A minibinder on the helical surface of a chorismate mutase

The binder covered a largely helical surface of a chorismate mutase from Micrococcaceae. Acidic and basic side chains lay close together there, with a few nonpolar ones among them, and the second and third helices of the 93-residue binder rested across them. All structures and outcomes described here were predicted by a model, and none was measured in an experiment.

Target sequence: MTSLDIESIRAEIDELDREIVELVSRRQHWVEEAGKLKADRAAVQAPDRVEKVIAKVRSIAEESGAAPDVVERMYRAMIAAFIDLELSVHRQHKS

Starting binder: SEEERERKKKETRKKIEKIIKKKQEVIRKLEEEAKGASTSDQTAVASYAEVVKREVRDYKEAEDLEELEDLEKAMKVLLAFLRRQLAKLRAKN

At the start, binder helix 2 reached target Glu51, Asp69, Glu72, Arg73, Arg76 and Asp84, while helix 3 followed the target from Asp40 to Glu51. Both helices met target Arg41. Each round mutated the best design so far and was compared with it.

Round 1 introduced p.Leu71Gln, which ranked far worse. Leu71, in binder helix 3, had rested against target Arg41, and with glutamine the model could not place the binder reliably. Arginine has a hydrocarbon stem beneath its charged tip, which a leucine probably suited better than a polar amide.

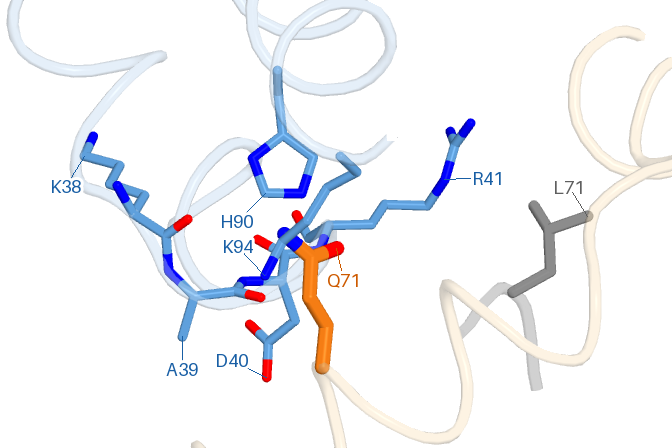
p.Leu71Gln is overlaid on the earlier pose near target Asp40 and Arg41, with the old side chain gray, the new one orange and target residues blue. Here and below, any dashes link polar atoms that lie close in one sampled model; a bond that most other predictions lack is treated as absent in the text.

In round 2, p.Ser40Trp/p.Phe81Tyr was computed to be strongly unfavorable. Binder Ser40, in helix 2, had hydrogen-bonded to target Glu72, and Phe81, in helix 3, had lain against target Pro47, Asp48 and Glu51. No dependable complex emerged. Either the bulky indole or the added hydroxyl could have disturbed a close fit.

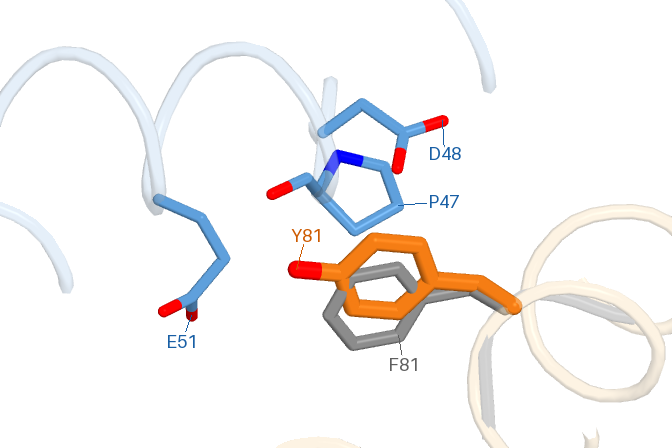
p.Phe81Tyr is overlaid on the earlier pose beside target Pro47, Asp48 and Glu51.

Round 3 tested p.Leu71Gly, and the design ranked much worse. Its position on the target became uncertain. Glycine removed the side chain that had covered target Arg41, and it also tends to destabilize helices.

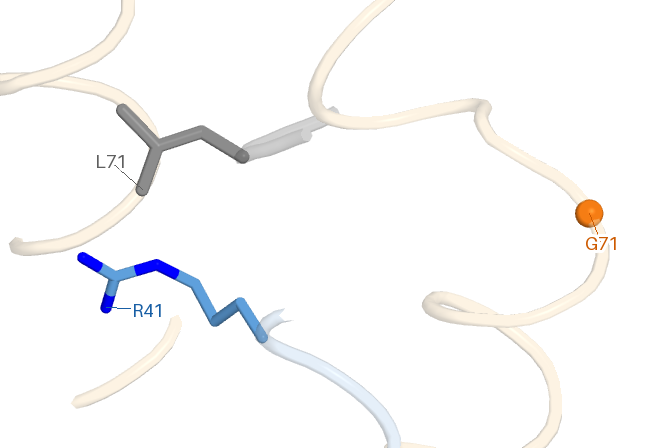
p.Leu71Gly is overlaid on the earlier pose beside target Arg41.

Round 4 brought p.Glu67Asp/p.Leu78Tyr, which ranked far better and became the best design so far. Both positions lay in binder helix 3. Residue 67 had no lasting target contact before or after, while Tyr78 took over the leucine's contact with target Pro47. Aromatic rings stack well against proline, a plausible source of the gain, but neither mutation was tested alone. Binder Arg54 also came near the similarly charged target Arg41.

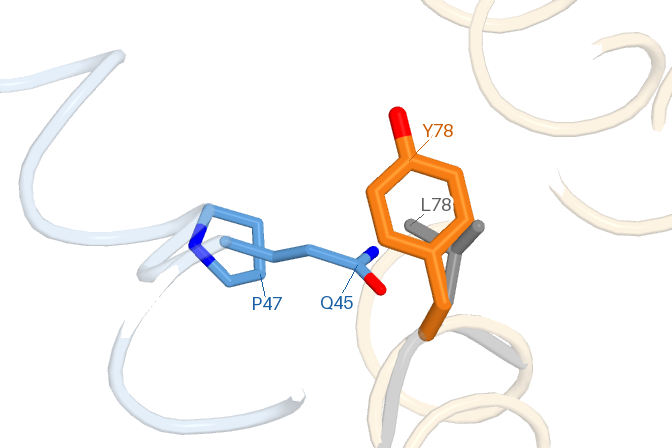
p.Leu78Tyr is shown with target Gln45 and Pro47.

With p.Thr39Met/p.Thr43Lys in round 5, the ranking was far worse. These threonines of binder helix 2 had sat against target Asp69 and Arg73, respectively. Met39 only grazed Asp69, and Lys43 put a positive charge beside Arg73. Looser packing, repulsion or both may have been responsible.

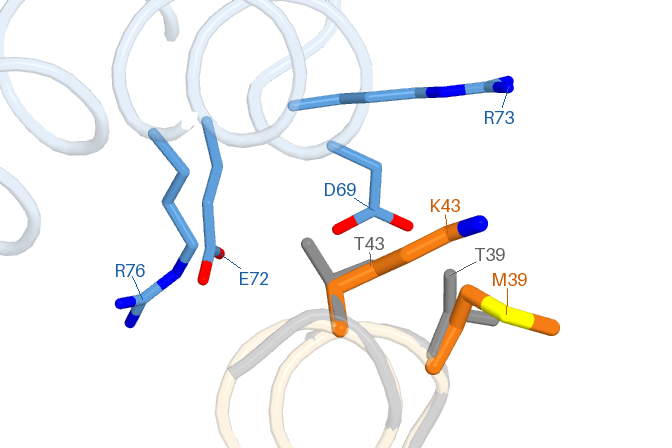
p.Thr39Met/p.Thr43Lys is shown with target Asp69, Glu72, Arg73 and Arg76.

The mutation of round 6, p.Tyr48Ala, was computed to be highly unfavorable. Tyr48, in binder helix 2, had both leaned on target Glu51 and hydrogen-bonded to it, whereas alanine kept no stable target contact. The hydrogen bond from binder Ser47 to target Arg76 also vanished. A methyl group apparently could not replace a ring bearing a donor.

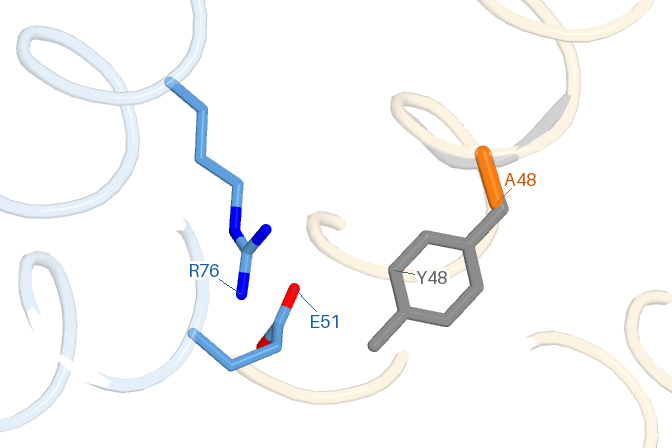
p.Tyr48Ala is shown with target Glu51 and Arg76.

In round 7, p.Arg84Tyr ranked much worse. Arg84, in binder helix 3, had formed a salt bridge with target Asp48. Tyrosine offered that carboxylate no positive charge, which may explain why the model no longer settled on a binding mode.

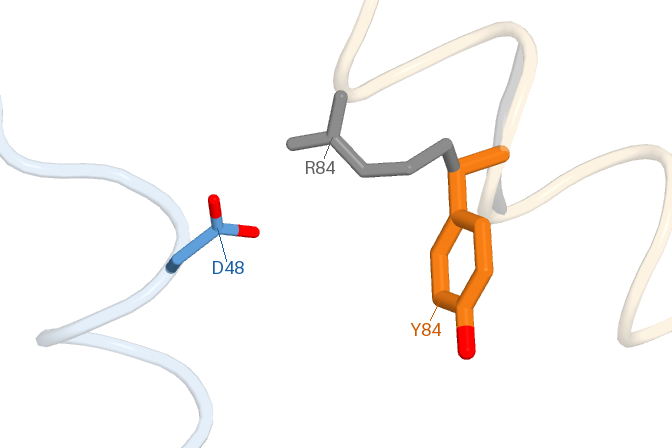
p.Arg84Tyr is overlaid on the earlier pose beside target Asp48.

Round 8 combined p.Ala44Asp/p.Leu71Asp, with a strongly unfavorable computed result. Ala44, in binder helix 2, had been at the fringe of target Glu72 and Arg76, and Leu71 against target Arg41. The variant could not be placed with confidence. Aspartate might have paired with Arg41, but the outcome resembled the earlier replacements of Leu71, although Asp44 could also have contributed.

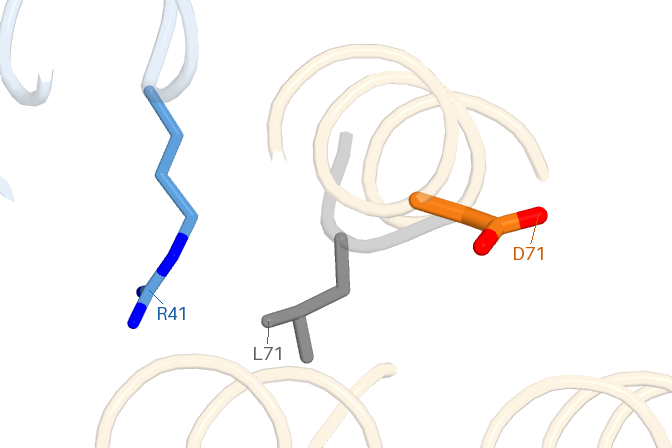
p.Leu71Asp is overlaid on the earlier pose beside target Arg41.

Round 9 made p.Glu55Gln/p.Asp70Ser, and this ranked far worse. In binder helix 2, Glu55 had brushed target Arg41 and Gln45; glutamine brushed only Gln45. In helix 3, Asp70 had hydrogen-bonded to the Arg41 backbone despite the nearby negative charge of target Asp40. Ser70 still touched Arg41 but lost that bond, and binder Asp58 no longer packed against the arginine. Relief of the repulsion and a new salt bridge from binder Asp67 to Arg41 seemingly did not compensate.

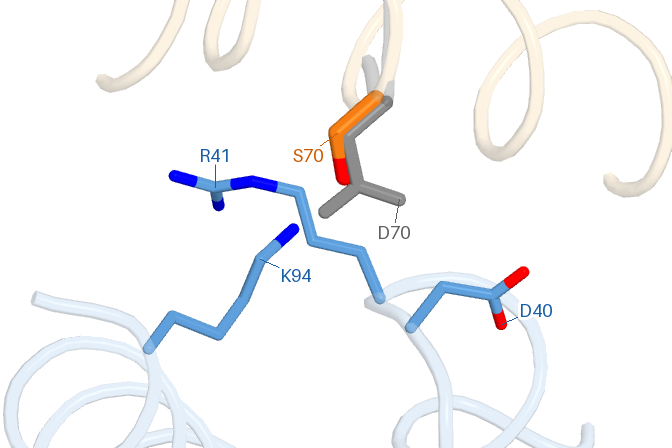
p.Asp70Ser is shown with target Asp40, Arg41 and Lys94.

For p.Ser40Ala/p.Tyr48Met in round 10, the computed effect was very unfavorable. Binder Ala40 and Met48 gave up the hydrogen bonds to target Glu72 and Glu51, leaving only glancing contacts, and binder Ser47 again lost its bond to target Arg76. Neither new side chain could donate to a carboxylate, a likely cost that could not be divided between them.

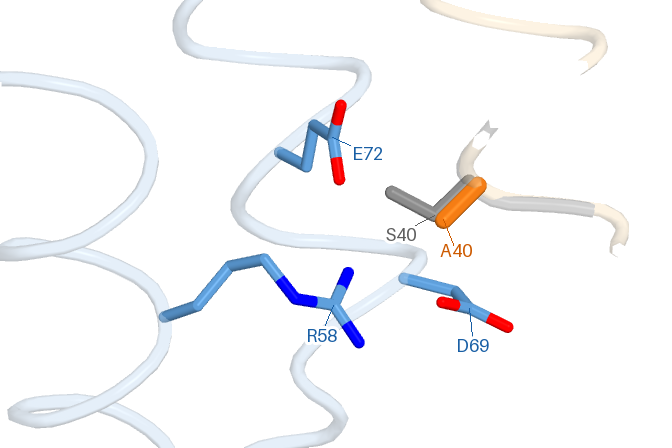
p.Ser40Ala is shown with target Arg58, Asp69 and Glu72.

In round 11, p.Glu55Leu/p.Asp70Glu ranked worse. Binder Leu55 remained marginal to target Arg41 and Gln45. The longer Glu70 left the Arg41 backbone, lay against target Asp40 and Lys94, and formed a hydrogen bond to target His90 and a salt bridge to Lys94. These new partners may have been worth less than the old one, or Leu55 may have carried the cost.

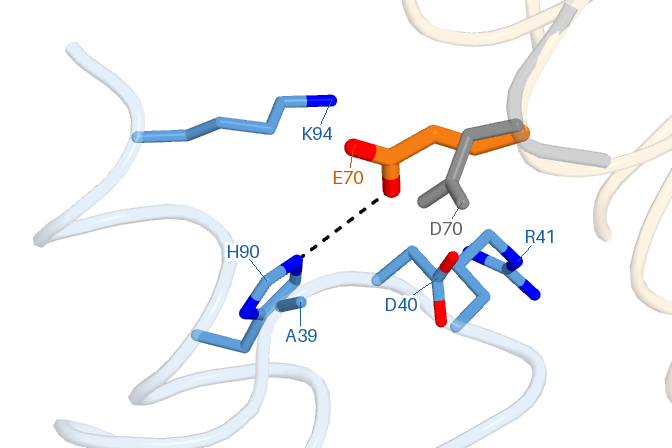
p.Asp70Glu is shown with target Asp40, Arg41, His90 and Lys94.

Round 12 paired p.Asp58Glu/p.Phe81Tyr and ranked far worse. Asp58, in binder helix 2, had packed against target Arg41 and formed a salt bridge with it. Both mutations were conservative, yet the predicted arrangement became unreliable. Tyr81 was shared with round 2, suggesting that a hydroxyl fitted poorly beside target Pro47, Asp48 and Glu51, without proving it.

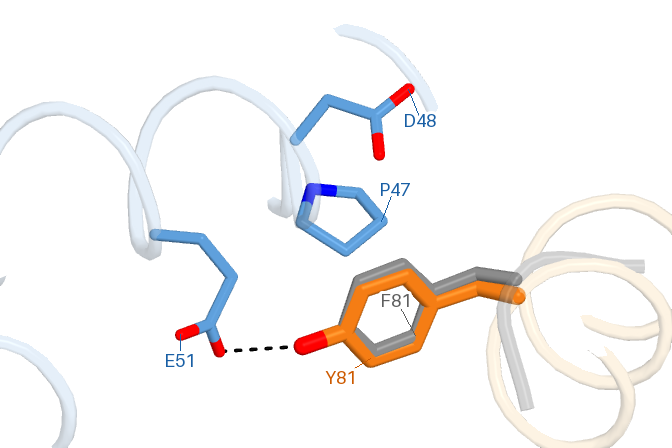
p.Phe81Tyr is shown with target Pro47, Asp48 and Glu51.

In round 13, p.Phe81Gly was computed to be severely unfavorable. Without the binder's ring over target Pro47, Asp48 and Glu51, the model found no convincing placement. The ring probably supplied important packing, though glycine may also have weakened helix 3.

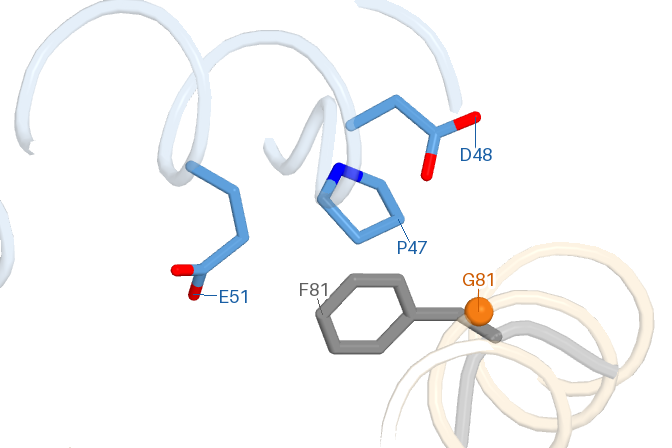
p.Phe81Gly is shown with target Pro47, Asp48 and Glu51.

Round 14 examined p.Asp58Asn/p.Asp70Glu, which ranked much worse. The neutral binder Asn58 lost the salt bridge and merely skimmed target Arg41 and Arg91. Binder Glu70 lay against target Asp40 and Arg41 without the backbone hydrogen bond. Polar links to Arg41 had thus gone from both helices, and either loss could have mattered.

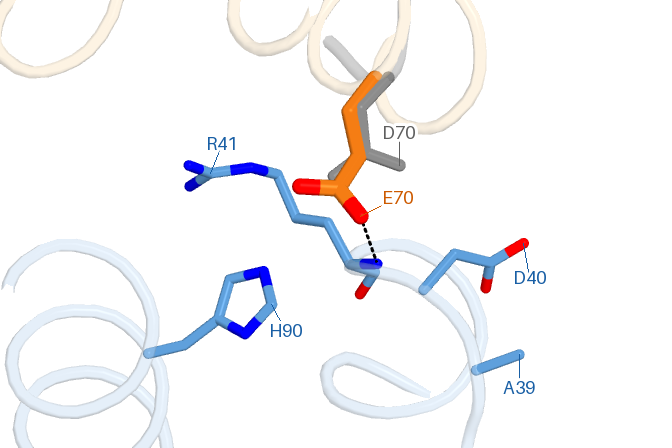
p.Asp70Glu is shown with target Asp40, Arg41 and His90.

Round 15 introduced p.Ser47Ala, which ranked better and was carried forward alongside Asp67 and Tyr78. Ser47, in binder helix 2, had hydrogen-bonded to target Arg76, which alanine touched only lightly. The contacts did not explain the gain. Alanine favors helices more than serine does, and an exposed hydrogen bond competes with water, so the exchange may have been worthwhile. Losing this bond was therefore unlikely to explain rounds 6 and 10.

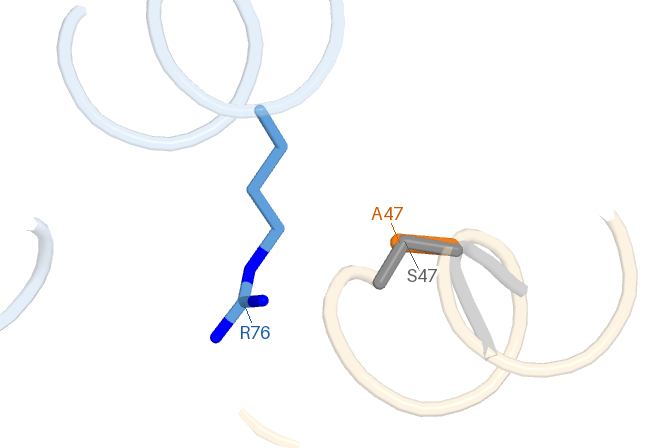
p.Ser47Ala is shown with target Arg76.

In round 16, p.Asp70Gln/p.Phe81Leu was computed to be strongly unfavorable, and the binder's location was left in doubt. Gln70 replaced the short acid at the target Arg41 backbone, and Leu81 replaced the flat ring over target Pro47, Asp48 and Glu51. Both positions had figured in earlier losses, so neither could be singled out.

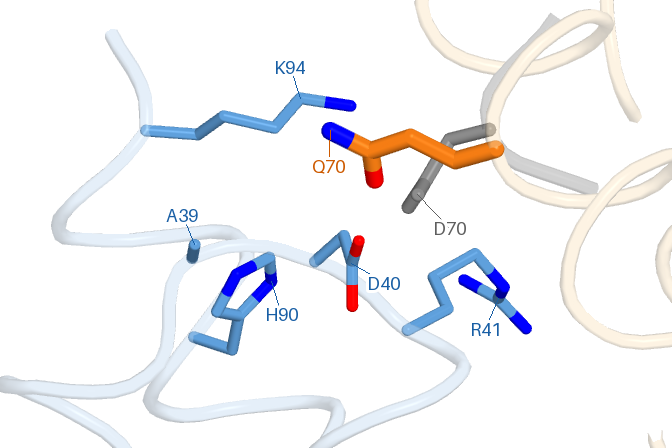
p.Asp70Gln is shown with target Asp40, Arg41, His90 and Lys94.

With p.Tyr48Trp in round 17, the ranking was essentially unchanged, and tyrosine was retained. Binder Trp48 preserved both the packing and the hydrogen bond with target Glu51. Unlike alanine or methionine, it offered an aromatic ring with a donor, which appeared to be what this site required.

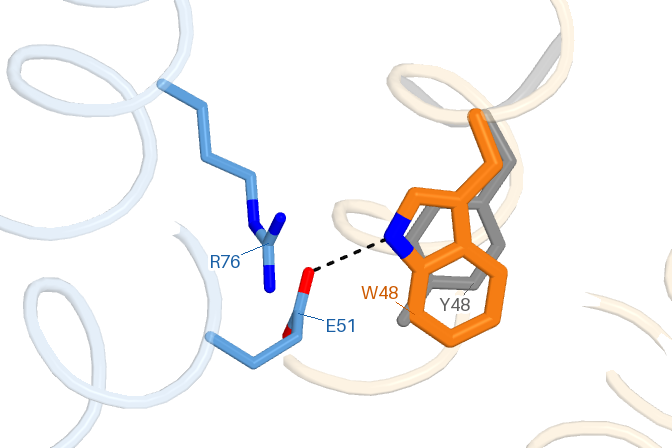
p.Tyr48Trp is shown with target Glu51 and Arg76.

Round 18 tried p.Lys23Glu/p.Thr39Glu, which was computed to be about neutral and was not kept. Position 23, in binder helix 1, had no persistent target contact with either residue. Binder Glu39 still rested on target Asp69 and gained a salt bridge to target Arg73, but repulsion from Asp69 may have cancelled the benefit.

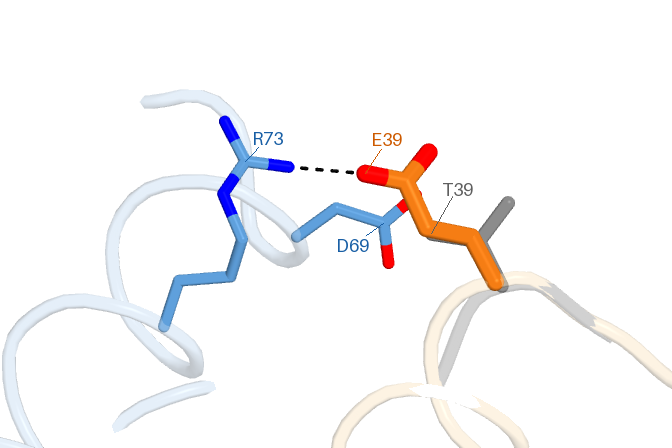
p.Thr39Glu is shown with target Asp69 and Arg73.

In round 19, p.Asp58Glu alone ranked worse. Binder Glu58 kept the salt bridge to target Arg41 but lost its packing there and approached the negative target Asp84. Binder Asp70 gained a salt bridge to Arg41, while binder Thr43 lost contact with target Arg73. The charge was the same, so the extra methylene seemed to have disturbed the fit.

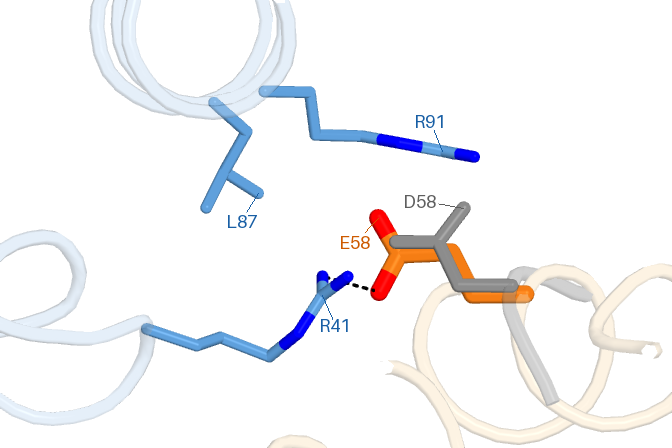
p.Asp58Glu is shown with target Arg41, Leu87 and Arg91.

The best design overall was that of round 15, p.Ser47Ala/p.Glu67Asp/p.Leu78Tyr. It ranked far better than the start, and its interface was predicted with confidence. Binder Glu55 now hydrogen-bonded to target Gln45, and binder Arg54 lay against target Asp84 without its original salt bridge.

Final binder: SEEERERKKKETRKKIEKIIKKKQEVIRKLEEEAKGASTSDQTAVAAYAEVVKREVRDYKEAEDLEDLEDLEKAMKVYLAFLRRQLAKLRAKN

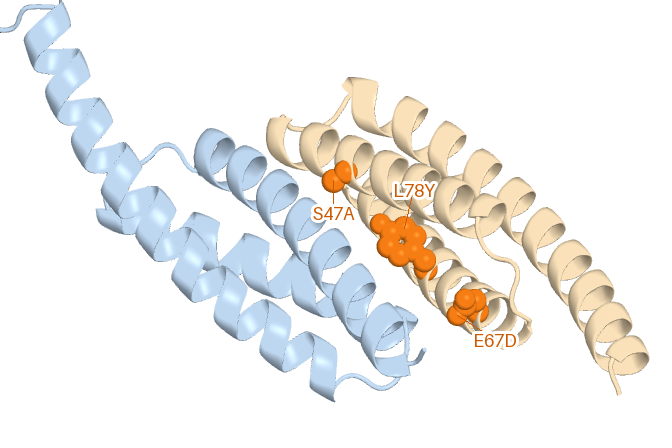
The final complex is shown with the target pale blue, the binder pale orange and the side chains that differ from the start as orange spheres.

The predictions favored a binder that surrounded target Arg41, with a nonpolar Leu71 against it, a short acidic Asp58 at its charge and, on evidence from paired mutations, Asp70 at its backbone. Along target Pro47, Asp48 and Glu51, they favored phenylalanine at binder position 81, a positive Arg84 and an aromatic donor, tyrosine or tryptophan, at 48. Binder Tyr78 was favored together with Asp67, and alanine was preferred to serine at 47. Less certainly, they supported the binder's small polar Thr39, Ser40 and Thr43 opposite target Asp69, Glu72 and Arg73. They argued against glycine or polar replacements at binder positions 71 and 81, longer acids at 58 and 70, and probably a positive charge facing target Arg73. On this surface, new salt bridges did not by themselves raise the ranking, and side-chain length and shape appeared to matter alongside charge.